Side-chain swaps in a minibinder against a bacterial DUF6957 family protein

The surface covered by the binder combined a largely hydrophobic patch, around a helix near the target's C-terminus, with neighbouring loops rich in serine, threonine, asparagine and arginine. The target was a bacterial DUF6957 family protein, possibly a single domain of it, and the binder was an 86-residue helical miniprotein. All structures and effects on binding described here came from computational prediction, with no laboratory measurement behind them.

Target sequence: MSTPTEALNGLDLCVQEAADLVEREYGPGQRWCLVKHWTMLTVAGVGQPLLYAETVIHDSAGRFAQGEWVRTSPAVEPPANGLFRTRNTLYILNGPGAAASTTPQVVLSLH

Starting binder: EDFFDAFKEAFKEELKENNPDKADDADAFADELIEDFKEMFEEQEENADETVEERRERYERFRASFQELASEYGIDAPPHKIRFYV

Predicted complex (target, then binder):
């Protein structure tokens, strides 16, 4: 039977387009991070998903080097429209990605 | 908060399934490790002046803590890499 993994598609933005979207929709002070090769992760019994992204394209606050992976804090609202919002960061999900069910040990062991 | 409490309880259930004769050790291990995990996210979200190298060092410290605590409690919970793009 198929795995709990679901293939999804995100946005197709360059860095400037992502910056313009954030400024327009959220304002110039909103931290954001454009990522690719992303997976939204859920754990049974845990209501909010996490995001794992293999590749940061650009982080507005410089917290991640280009090409670095990231495991986010939990979503503060249901992800939608290629966006994954944490407490203080808007992650912009570029290109193909996935939603998957996983275990706590896997989440704790990423990278 | 609800996420970390729920996550910790799910982790304890996973640990007990994999280490059925070590329930008290699994509870104690999870209690300690999840506090380190939560702190890692709080620093990620709060520290505007953190450099990329400082962030990398924090992740490495968490991984070392994970391995040290697992060894201390006798729990089989080694880190491994996830693959999702196949």

Swaps always refer to the binder. Each mutant was built on and compared with the working design, the best up to that point, which was initially the starting binder.

E14R was predicted to be strongly damaging. Glu14, in the first helix, had hydrogen-bonded to the target's Thr103 and the backbone of Gln105. Arginine only grazed target Leu108 and Ser109, and the binder took a different pose. A carboxylate can accept hydrogen bonds at the start of a helix, where backbone NH groups are exposed, and arginine probably could not fill that role.

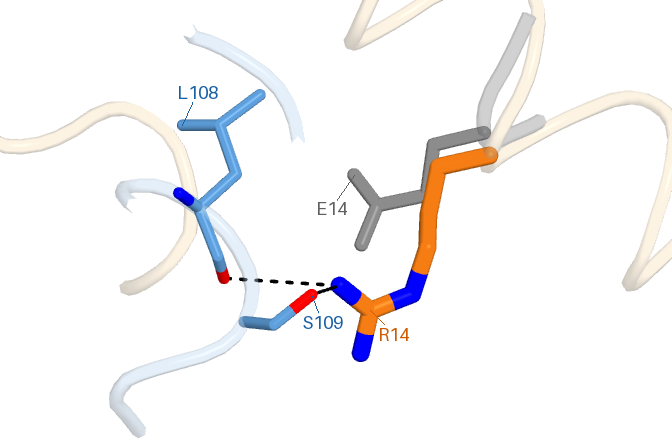
E14R near target Leu108 and Ser109, with the old binder overlaid on the new pose, the old side chain gray, the new one orange and target residues blue. The close-ups each come from a single predicted structure, whose polar contacts are dashed; a bond that most other predictions lack is treated as absent in the text.

The loop swap F84L was predicted to be tolerated, with no real gain. Leucine kept phenylalanine's contacts with the target's Thr39 and Leu41 and added Tyr52 and Leu110, suggesting that this hydrophobic spot did not require a ring. The working design retained Phe84.

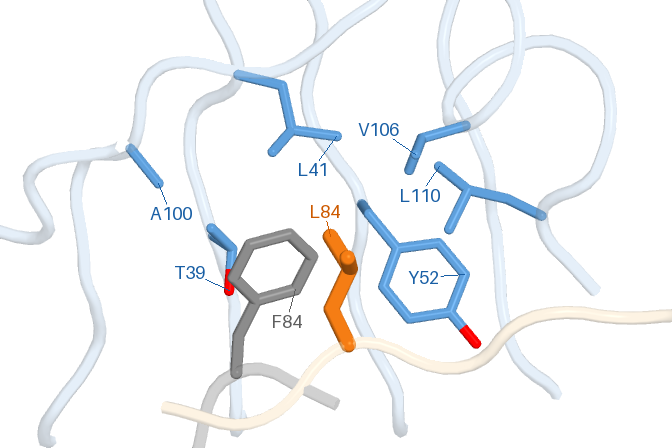
F84L with target Thr39, Leu41, Tyr52 and Leu110.

For A6V, the prediction was severe damage. Ala6, in the first helix, had rested against the target's Val46. Valine also reached target Gly45 and Pro104, but in a changed pose, so the original fit may have had no room for a branched side chain.

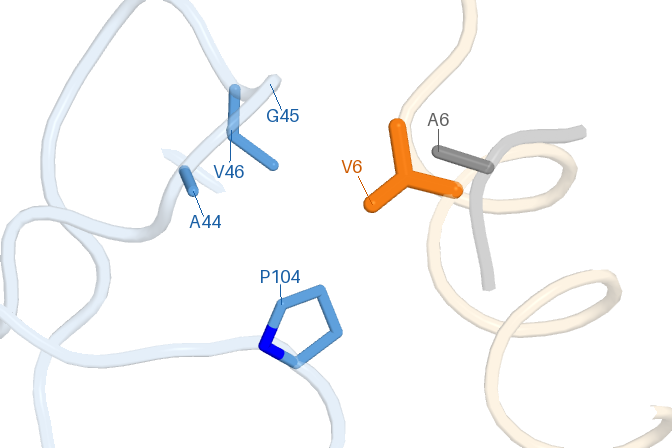
A6V with target Gly45, Val46 and Pro104, the old binder overlaid on the new pose.

E14D/E45S was predicted to be very damaging. The shorter Asp14 lost glutamate's hydrogen bonds and just lay against target Pro104. In the second helix, Glu45 had bonded to the target's Ser73, Thr86 and Asn88, whereas serine held only Asn88. Both swaps removed polar contacts, and their effects could not be separated.

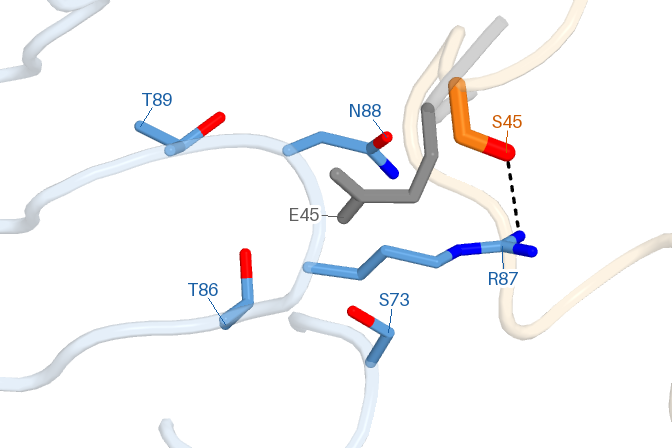
E45S with target Ser73, Thr86 and Asn88.

F41Q was predicted to be advantageous and was carried forward. Phe41, in the second helix, had lain across the target's Arg71, Thr72 and Ser73. Glutamine hydrogen-bonded to the Arg71 side chain and the backbone of Arg71 and Thr72, while the binder's Phe37 gained contact with Arg71. A slimmer, flexible side chain apparently suited this polar stretch better than a ring.

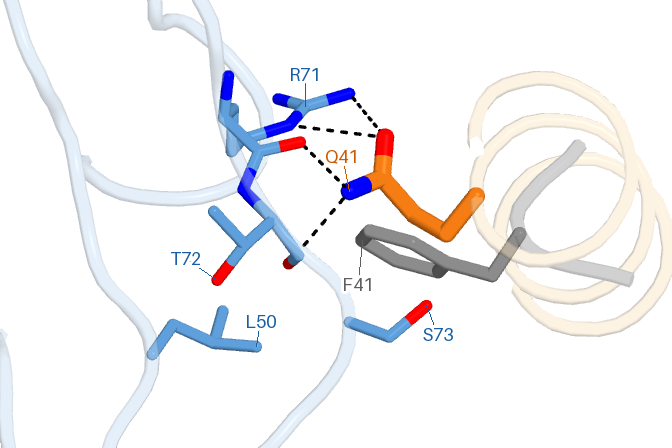
F41Q with target Arg71, Thr72 and Ser73.

E45H/R55L came out as highly damaging in the prediction. Histidine traded Glu45's broad hydrogen-bond network for target Arg87 alone. Arg55, in the third helix, had lain against the target's Phe64 and Trp69 and formed a salt bridge with Glu68; leucine touched only target Arg31. The pose changed, and either swap could have been responsible.

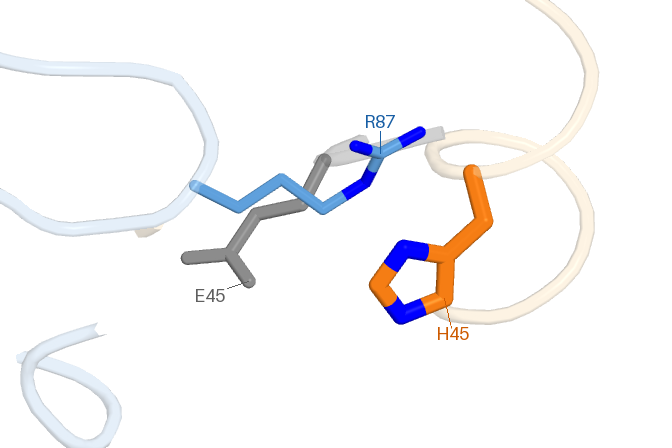
E45H with target Arg87, the old binder overlaid on the new pose.

E45D was predicted to be neutral and was not kept. Aspartate lost the bonds to target Thr86 and Tyr91 but retained one to Ser73, plus backbone-mediated bonds to Arg31 and Asn88. Keeping the carboxylate may have mattered more than keeping every partner.

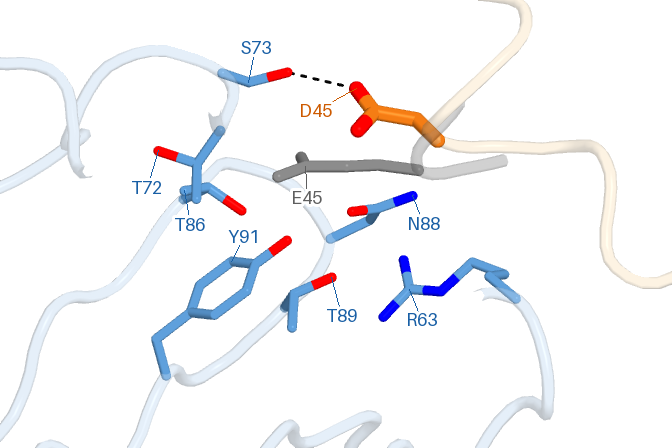
E45D with target Ser73, Thr86, Asn88 and Tyr91.

The pair Q41M/R55N was predicted to be tolerated, without improving on the working design. Methionine replaced glutamine's hydrogen bonds with packing against the target's Leu50 and Ser73. Asn55 lost the salt bridge and only brushed target Arg63 and Phe64. Neither of the original sets of contacts seemed indispensable, although new ones elsewhere may have compensated.

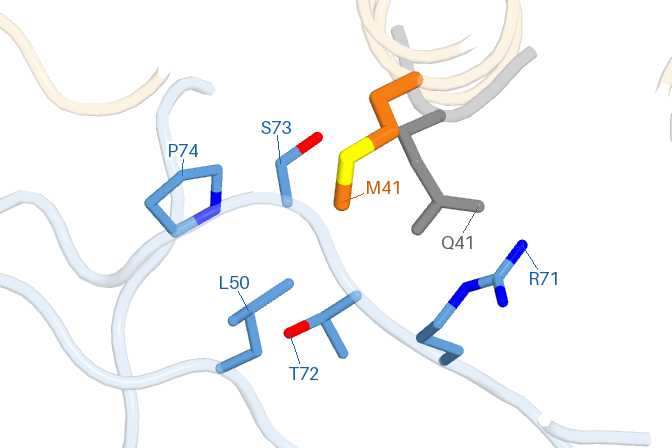
Q41M with target Leu50, Arg71, Thr72 and Ser73.

Q41M/V52A likewise made little predicted difference and was set aside. Here methionine lay against target Thr72 and Ser73, while trimming Val52 in the third helix loosened its contact with target Glu68. Since both methionine mutants held up, glutamine's advantage over phenylalanine may have owed as much to shape as to hydrogen bonding.

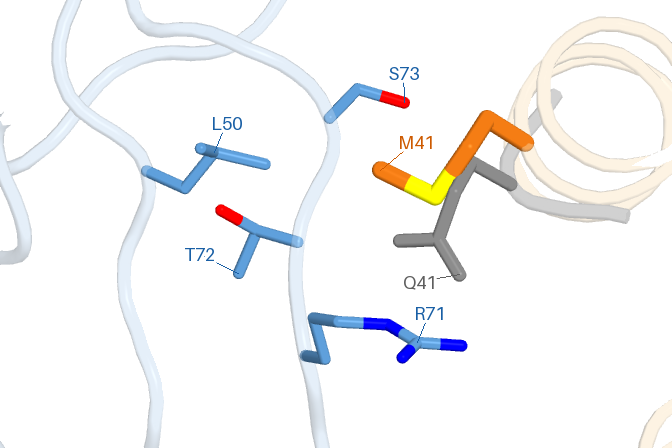
Q41M with target Leu50, Arg71, Thr72 and Ser73.

R55E was predicted to do heavy damage. Glutamate lost arginine's links to the target's Glu68 and Trp69 and scarcely reached Phe64, and the binder's Phe37 and Gln41 lost contacts too. Neutral asparagine had been tolerated alongside Q41M, so repulsion from Glu68 was a likelier cause than the missing salt bridge alone.

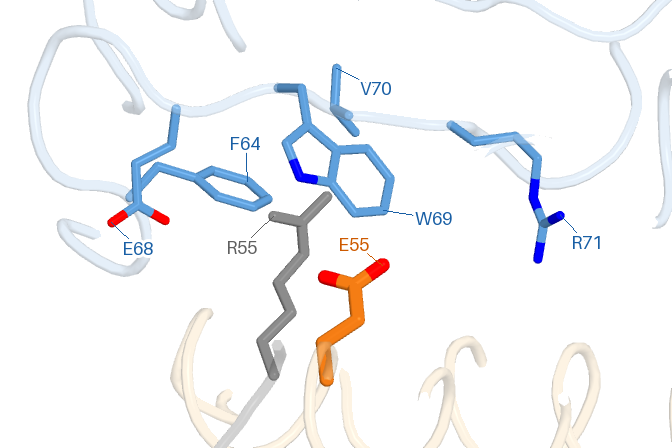
R55E with target Phe64, Glu68 and Trp69.

A10P was also predicted to be severely damaging. Ala10 had made only light contact with the target's Val43, Ala44, Val46 and Pro104. Proline pressed against target Pro104 and Gln105 in a different pose. Lacking a backbone NH, it may have distorted the binder's first helix.

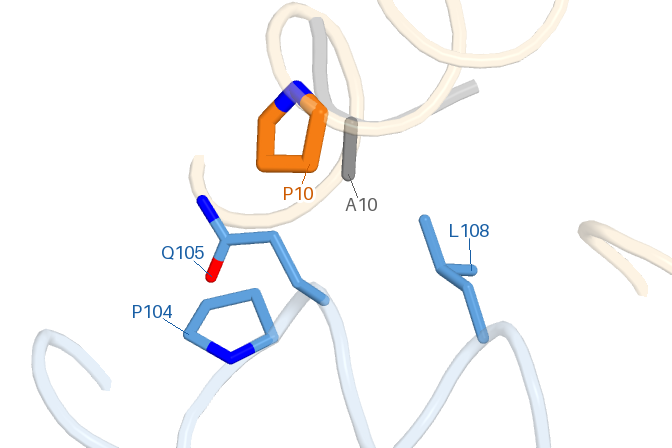
A10P with target Pro104, Gln105 and Leu108, the old binder overlaid on the new pose.

Y59Q/P78A was predicted to be advantageous, and both swaps joined F41Q in the working design. Gln59, in the third helix, kept tyrosine's packing against target Trp69 and added a hydrogen bond to Arg71, whose side chain no longer bonded to the binder's Gln41. In the loop, Ala78 lost proline's backbone hydrogen bond to target Gln105. The new Arg71 bond was a plausible benefit, but neither swap was tried alone.

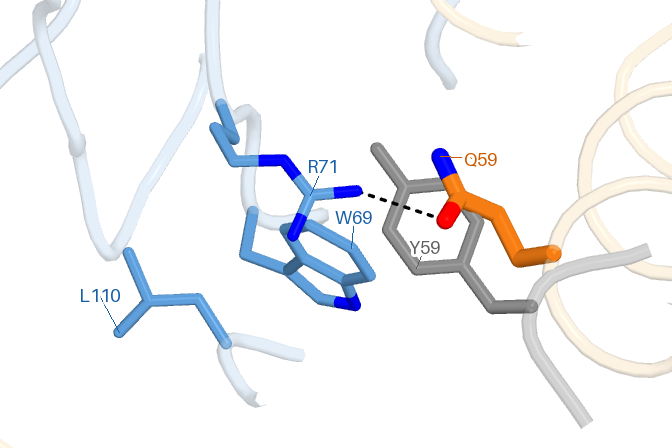
Y59Q with target Trp69, Arg71 and Leu110.

E46Q was predicted to be damaging. Glu46, in the second helix, had formed a salt bridge with the target's Arg87 and a hydrogen bond with Asn88. Glutamine, similar in size but uncharged, kept neither, which pointed to the charge as the useful feature.

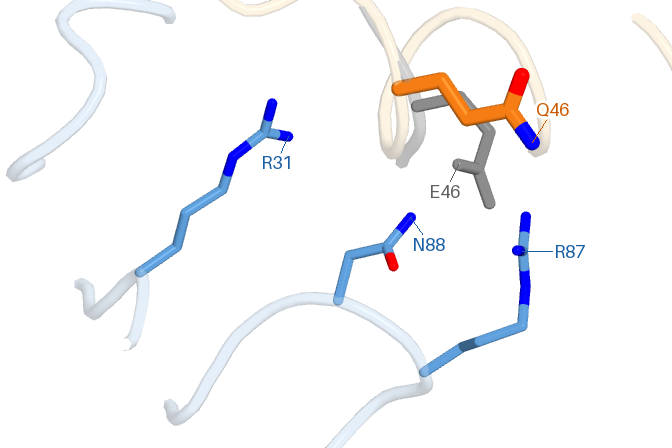
E46Q with target Arg31, Arg87 and Asn88.

With F3N/M40E, the predicted damage was large. Phe3, in the first helix, had covered the target's Val46, Gln48, Leu50 and Pro74. Asparagine bonded to the backbone of target Ala75 but gave up Gln48 and Leu50. Met40 had only skimmed target Arg71, and glutamate found no stable partner. Lost hydrophobic packing seemed the likelier cause, though the pair left this open.

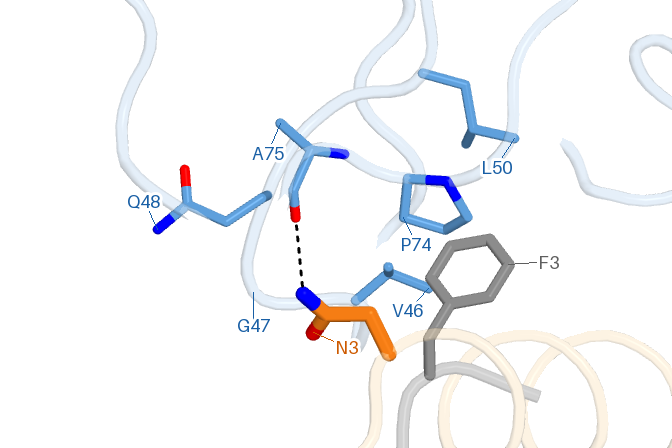
F3N with target Val46, Gln48, Leu50, Pro74 and Ala75.

F3R was predicted to be damaging. Arginine left the patch that phenylalanine had covered, lay against target Ser73 and brought its positive charge close to Arg87. The binder's Phe7 gained contacts with target Val46 and Leu50, apparently too little to compensate.

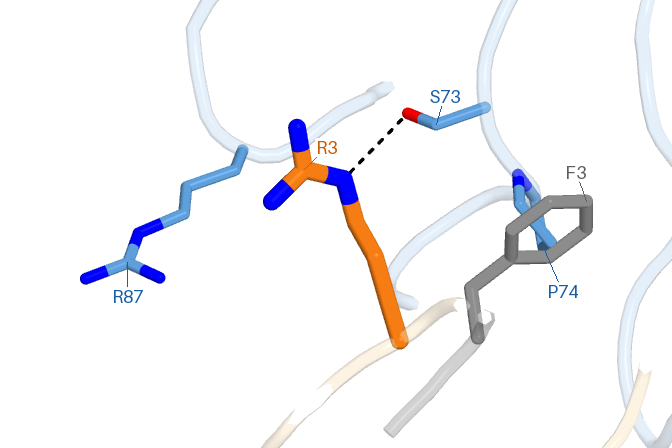
F3R with target Ser73, Pro74 and Arg87, the old binder overlaid on the new pose.

The prediction for E45D/E46G was damaging as well. Asp45 made fewer bonds to the target loop from Thr86 to Thr89, and Gly46 lost the Arg87 salt bridge. Because E45D had been neutral in an earlier working design and E46Q damaging in this one, the loss of Glu46 probably mattered most.

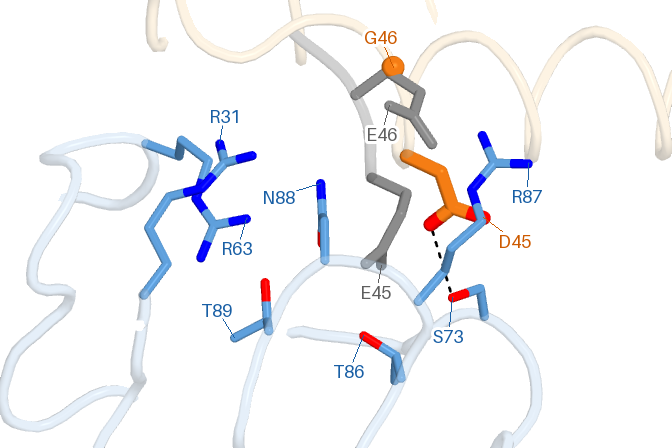
E45D/E46G with target Ser73, Thr86, Arg87, Asn88 and Thr89.

E14K was predicted to be strongly damaging. Like arginine, lysine lost the bonds to the target's Thr103 and Gln105 and hardly touched Leu108 and Ser109 in an altered pose. This again suggested a need for a hydrogen-bond acceptor there.

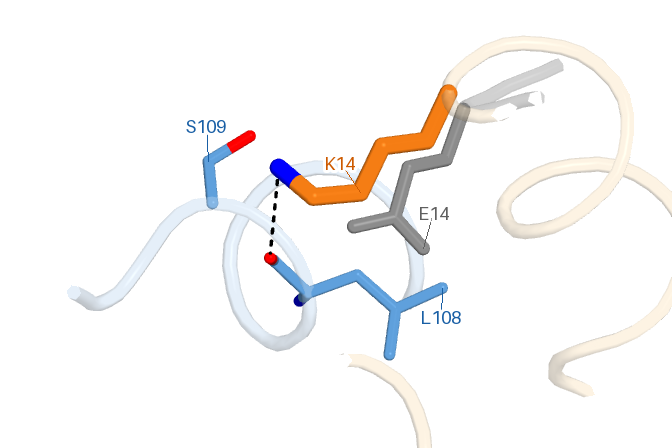
E14K near target Leu108 and Ser109, the old binder overlaid on the new pose.

E45K brought severe predicted damage. Glutamate had engaged the target's Arg31 and the loop from Thr86 to Thr89, but lysine made no lasting contact and the pose shifted. A positive charge was probably unwelcome among the target's arginines.

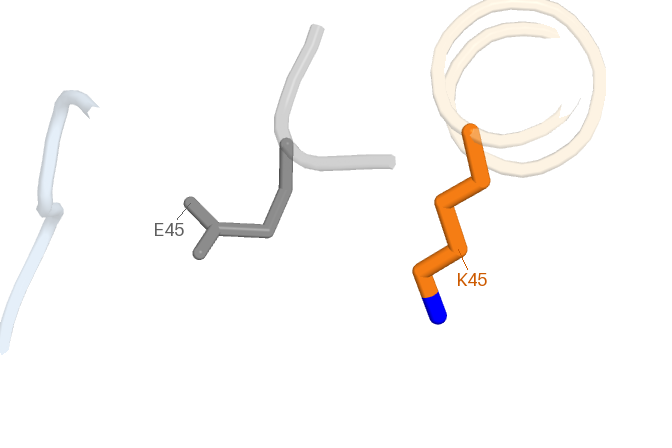
E45K with the old binder overlaid on the new pose and no target residue close enough to draw.

The best design overall carried F41Q/Y59Q/P78A. It was predicted to be far better than the starting binder, with a confidently modelled interface.

Final binder: EDFFDAFKEAFKEELKENNPDKADDADAFADELIEDFKEMQEEQEENADETVEERRERQERFRASFQELASEYGIDAAPHKIRFYV

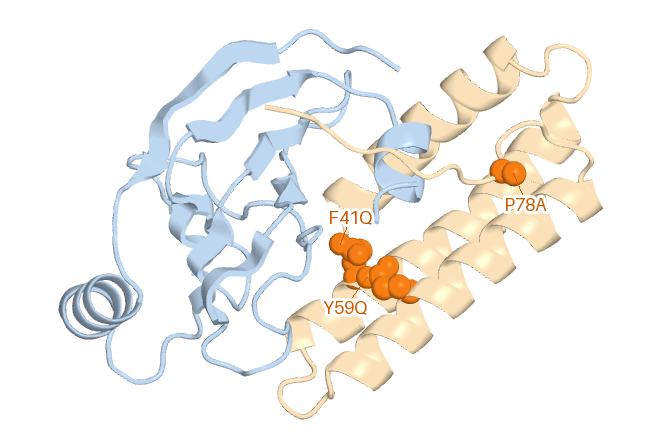
The final complex, with the target pale blue, the binder pale orange and the side chains that differ from the start as orange spheres.

The predictions favored hydrophobic cover on one side of this site and matched polar groups on the other. The binder's Phe3 covered target Val46, Leu50 and Pro74, while its Phe7, Phe11, Ile34, Phe37, Phe62 and Phe66, none of them varied, gathered around target Leu108. Binder position 84 accepted phenylalanine or leucine, and alanine was preferred to valine at 6 and to proline at 10.

On the polar side, the predictions favored glutamate at binder position 14 for target Thr103 and Gln105, glutamate or aspartate at 45 for the loop around Asn88, and glutamate at 46 for Arg87. Beside target Arg71, they favored a flexible side chain such as glutamine at binder position 41, and glutamine at 59 when paired with alanine at 78. Arginine at 55 suited target Glu68. The swaps to avoid were positive charges at binder positions 14 and 45, a negative charge at 55, loss of the charge at 46, and polar replacements for Phe3.